Side-chain replacements in a minibinder against a HypC/HybG/HupF family chaperone

The target was a HypC/HybG/HupF family protein from Alphaproteobacteria, one of the small chaperones that help assemble hydrogenases. Its binding site combined the N-terminal loop, neighboring strands and loops, and a helical region toward the C terminus, and it mixed hydrophobic side chains with charged ones.

Target sequence: MCIAVPAEVVSSDGMTALVDVYGDRFRVDLTMMSEQVAPGDFLAVQARRFAVTKIAREEAEAARAFFEDIFPELAARVRGAGIEPAP

Starting design, a helical minibinder of 86 residues: HLSEMELLAEGWKLMAERAPEKYPDQLEEIRAMAKAAEEQYKKGGSIDDLVKAIQEELAKVGINFSASEARNNIDNLMFILRLILN

Every structure and every effect on binding described here came from computational prediction, and none was measured. Each trial made one replacement in the template, meaning the best design up to that point, and was judged against it. In the starting model, the binder's helix 4 lay across target V5, V21, Y22, F67, F71 and L74, while its helices 1 and 2 and the loop between them met target M1, I3, F66, D69 and I70.

Trial 1. S68D, in the binder's helix 4, left predicted affinity about the same. Neither serine nor aspartate held a steady contact with the target, so the new charge had no evident partner. Elsewhere, binder M15 and M33 reached target M1 and binder P20 reached target D69, while binder N76 lost its hydrogen bond to the backbone of target I3. The starting design remained the template.

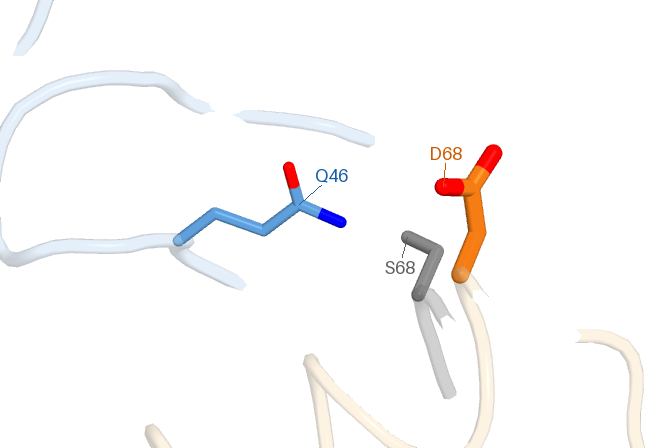
Binder replacement S68D with target Q46, showing the old side chain in gray, the new one in orange and the target in blue. Here and below, any dashes link polar atoms that lie close in one sampled model; some don't hold up in repeat predictions, and the text doesn't count them.

Trial 2. N76I, also in helix 4, performed on a par with the template in silico. The asparagine had hydrogen-bonded to the backbone of target I3 and rested against target V5. Isoleucine, whose side chain cannot form hydrogen bonds, packed against target A4, V5 and F67 instead. The wider nonpolar contact may have made up for the lost bond, and N76 was kept.

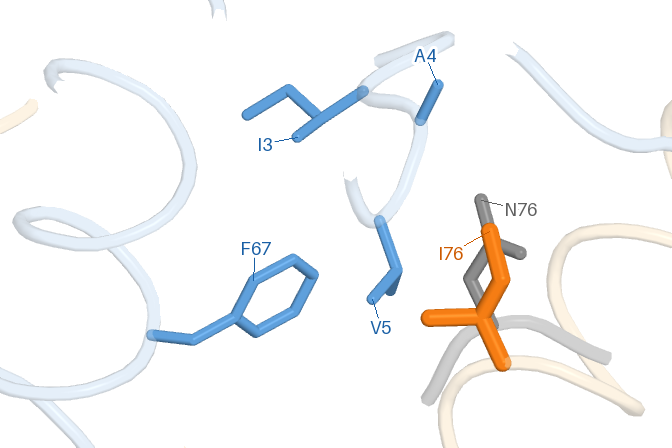
Binder replacement N76I with target I3, A4, V5 and F67.

Trial 3. F79N was expected neither to help nor to hurt. The phenylalanine, in helix 4, had lain against target V5, V21 and R48, whereas asparagine only grazed R48. Binder I80 also lost contact with target Y22, and binder L81 with target F71. That so much packing could go without a penalty suggested that the ring was contributing little overall. The template did not change.

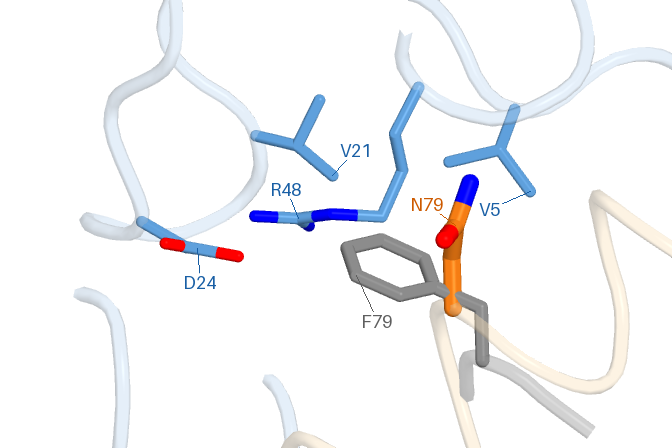
Binder replacement F79N with target V5, V21, D24 and R48.

Trial 4. With I84L, near the end of helix 4, predicted affinity was essentially unchanged. Leucine met the same target residues as isoleucine, namely F71, E73 and L74, as might be expected of an equally large aliphatic side chain. Binder Y23 picked up packing with target D69, and binder F65 with target M1, to no evident benefit. The replacement was not carried forward.

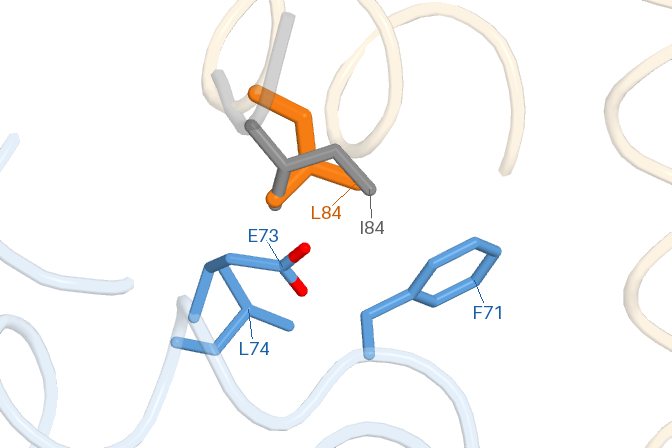
Binder replacement I84L with target F71, E73 and L74.

Trial 5. F79I was predicted to boost binding. Isoleucine kept the contacts with target V21 and R48, though in this model it did not reach V5. Farther away, binder R18 formed a salt bridge with target E73, and binder Y23 packed against target D69. Since asparagine had merely matched phenylalanine, removing the ring was apparently not enough. A compact hydrophobic side chain probably fitted best against the valine and the nonpolar stem of the arginine. This design became the template.

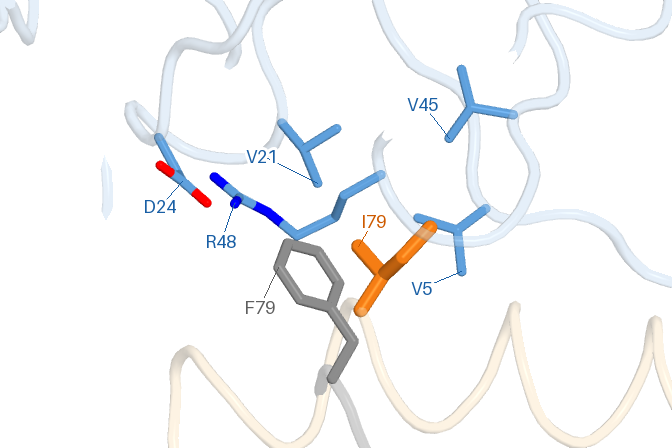
Binder replacement F79I with target V5, V21, D24, V45 and R48.

Trial 6. I84V outperformed the new template in silico. There, isoleucine had touched target F71 and L74; valine touched both and E73 as well. The salt bridge from binder R18 to target E73 disappeared, as did the hydrogen bond and packing between binder Y23 and target D69. The contacts alone did not explain the gain, but given the neutral result with leucine, a smaller side chain may have let the two helices sit together more comfortably. The template now carried F79I + I84V.

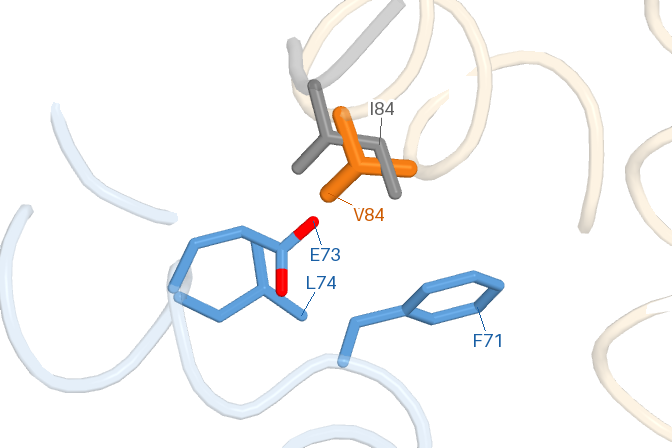
Binder replacement I84V with target F71, E73 and L74.

Trial 7. E29Y, in the binder's helix 2, had no clear effect on predicted affinity. Glutamate had rested against target M1, and tyrosine lay against target C2 and I3 instead, while binder L77 gained packing with target F67. The ring seemed to exchange one contact along the target's N terminus for others of similar worth. E29 stayed.

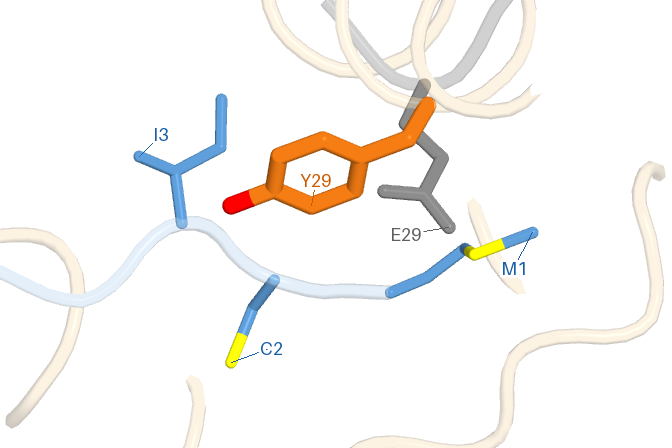
Binder replacement E29Y with target M1, C2 and I3.

Trial 8. Predicted affinity was lower with L81H. Leucine, in helix 4, had packed against target F71, but histidine made no lasting contact with the target. The more polar imidazole was probably a poor partner for that phenyl ring. A restored salt bridge from binder R18 to target E73, and new packing of binder L77 on target F67 and binder L83 on target L74, did not compensate. The replacement was dropped.

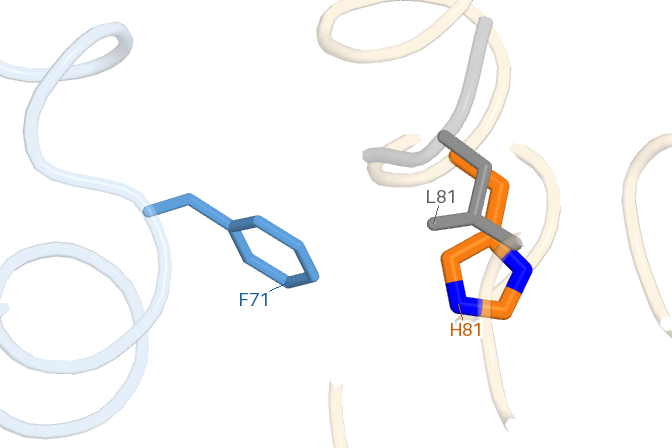
Binder replacement L81H with target F71.

Trial 9. L83D was predicted to diminish binding sharply. In the template, this helix 4 leucine had only brushed target V21, Y22, D24 and R77. Aspartate packed against R77 and made a backbone hydrogen bond with it, but also brought its negative charge close to target D24. Repulsion between the carboxylates was the likeliest cause, showing how a lightly touching position can still be sensitive to charge. Binder Q26 and I30 also lost their packing on target I3 and F66, respectively, and gains elsewhere, including the salt bridge from binder R18 to target E73, did not rescue the design. L83 was retained.

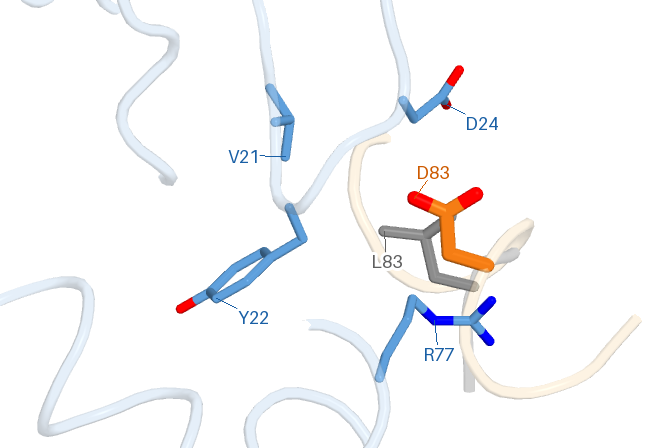
Binder replacement L83D with target V21, Y22, D24 and R77.

Trial 10. I79E underperformed the template by a wide margin in silico. Isoleucine had packed against target V21 and R48. Glutamate formed a salt bridge with R48, but gave up the V21 contact and sat near target D24, and binder I80 lost contact with target Y22. New hydrogen bonds from binder Y23 to target D69 and from binder N76 to the backbone of target I3 were not enough. Uncharged asparagine had been tolerated in place of the original phenylalanine, so the negative charge beside D24 probably mattered more than polarity itself. The template kept I79.

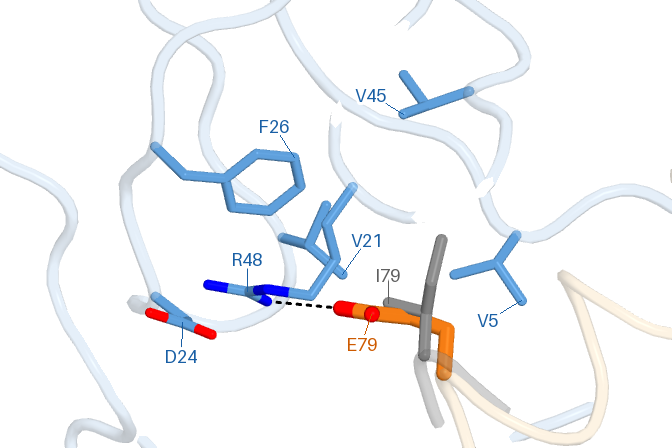
Binder replacement I79E with target V5, V21, D24, F26, V45 and R48.

Trial 11. L81F was predicted to leave binding much as it was. Phenylalanine packed against target F71, as leucine had. Binder Y23 gained a hydrogen bond to target D69, and binder Q26 and L77 gained packing with target F66 and F67, respectively. Set beside the histidine result, this suggested that the position had room for a ring and mainly needed a hydrophobic one. With no advantage shown, L81 remained.

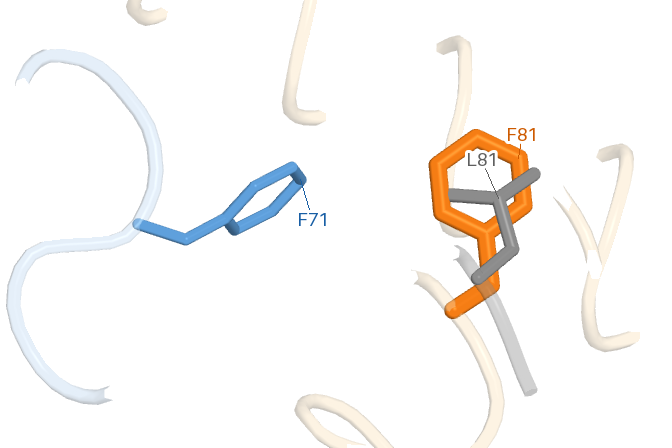
Binder replacement L81F with target F71.

Trial 12. For A19V, in the loop after the binder's helix 1, predicted affinity stayed about level. Alanine had made only glancing contact with target I70, whereas valine packed against both I70 and F66. The chemistry was well matched, but the added contact brought no clear benefit, and the template was left as it was.

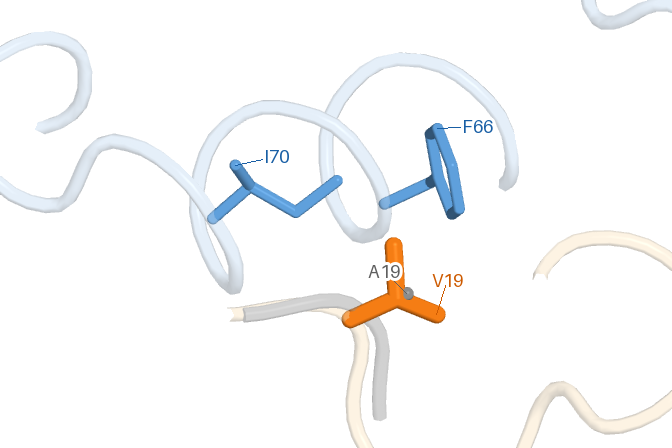
Binder replacement A19V with target F66 and I70.

Trial 13. N73K, in helix 4, roughly matched the template in silico. Asparagine had no stable contact with the target, and the longer lysine just reached target I3, which offered no counter-charge. Nearby, binder N76 gained a hydrogen bond to the backbone of target V5. The position appeared peripheral, and the replacement was not adopted.

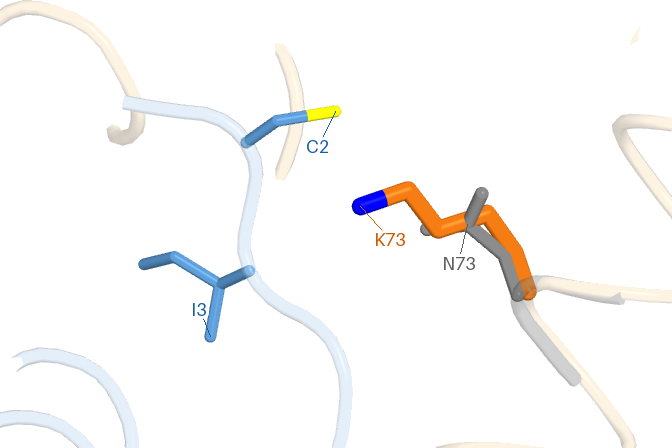
Binder replacement N73K with target C2 and I3.

Trial 14. L14F, in the binder's helix 1, was expected to hurt binding. Leucine had packed against target F71, and phenylalanine reached I70 as well. Binder Y23 and N76 gained contacts with target D69 and A4, respectively, but in helix 2, binder Q26 lost target I3 and binder I30 lost target F66. The bulkier ring may have shifted the binder enough to loosen that side of the interface. L14 was kept.

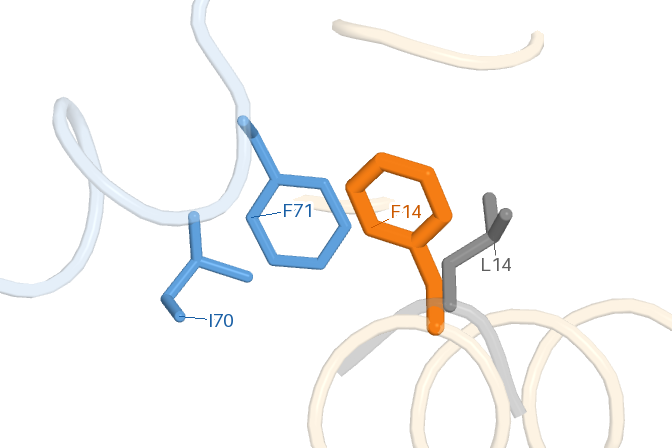
Binder replacement L14F with target I70 and F71.

Trial 15. L77Y, in helix 4, raised predicted affinity. Leucine had only skimmed target V5 and F67. Tyrosine packed against F67 and hydrogen-bonded to the backbone of target I3. Around it, binder M15 gained packing with F67, and binder N76 gained a hydrogen bond to the I3 backbone and packing with target A4. Tyrosine plausibly suited this spot because its ring could fill space beside a phenylalanine while its hydroxyl reached an available backbone group. It joined F79I + I84V in the template.

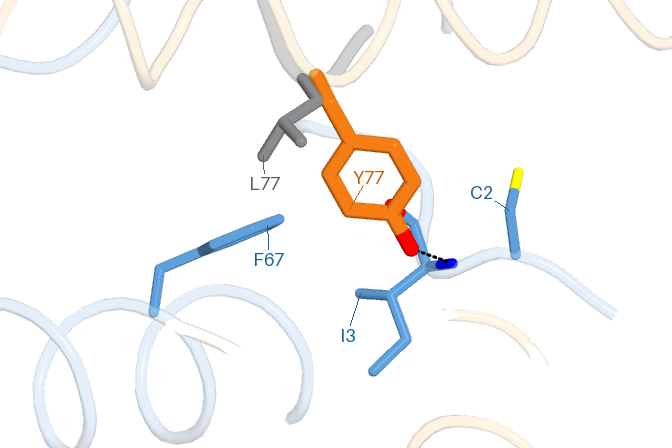
Binder replacement L77Y with target C2, I3 and F67.

Trial 16. E29K made no appreciable difference to predicted affinity. Glutamate had packed against target M1 and hydrogen-bonded to the backbone of target C2, whereas lysine simply lay against C2. With acidic, aromatic and basic side chains all faring alike, this helix 2 position seemed permissive. The template stood.

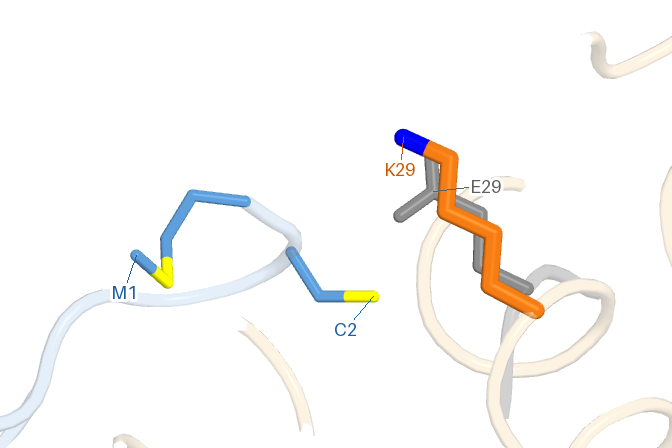
Binder replacement E29K with target M1 and C2.

The best design overall was the template from trial 15, carrying L77Y + F79I + I84V, all in helix 4. It far outperformed the starting design in silico, and its interface was predicted with confidence.

Final design: HLSEMELLAEGWKLMAERAPEKYPDQLEEIRAMAKAAEEQYKKGGSIDDLVKAIQEELAKVGINFSASEARNNIDNYMIILRLVLN

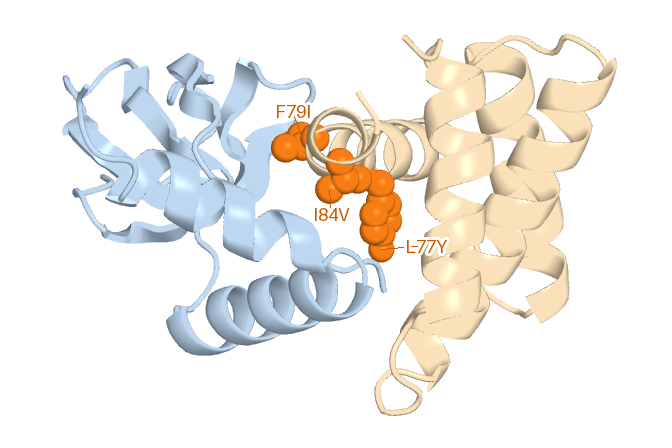
The final complex, with the target in pale blue, the binder in pale orange and the side chains that differ from the starting design as orange spheres.

Against this target, the predictions favored a hydrophobic helix 4 face with carefully sized side chains. In the final model, binder I80 sat at its center, against target V5, Y22, F67, F71 and L74, and binder M15 covered target F66, F67, I70 and F71 from helix 1, although neither position was varied. The preferred residues around them were tyrosine at binder position 77, pairing packing on target F67 with a hydrogen bond to the I3 backbone, isoleucine at 79 against target V5 and V21, and the smaller valine at 84 against target F71, E73 and L74. Binder position 81 accepted leucine or phenylalanine beside target F71. Binder N76 hydrogen-bonded to the target's N-terminal backbone, though isoleucine had done as well there in the starting design, and binder positions 19, 29, 68 and 73 were indifferent to the replacements tried.

Above all, the predictions argued against acidic side chains at binder positions 79 and 83, close to target D24, even with a target arginine within reach. They also disfavored histidine at 81 and the extra bulk of phenylalanine at 14. Polar contacts with target D69 and E73 appeared in both better and worse designs, so they were a poor guide to predicted affinity compared with well-fitted hydrophobic packing and the absence of like-charge repulsion.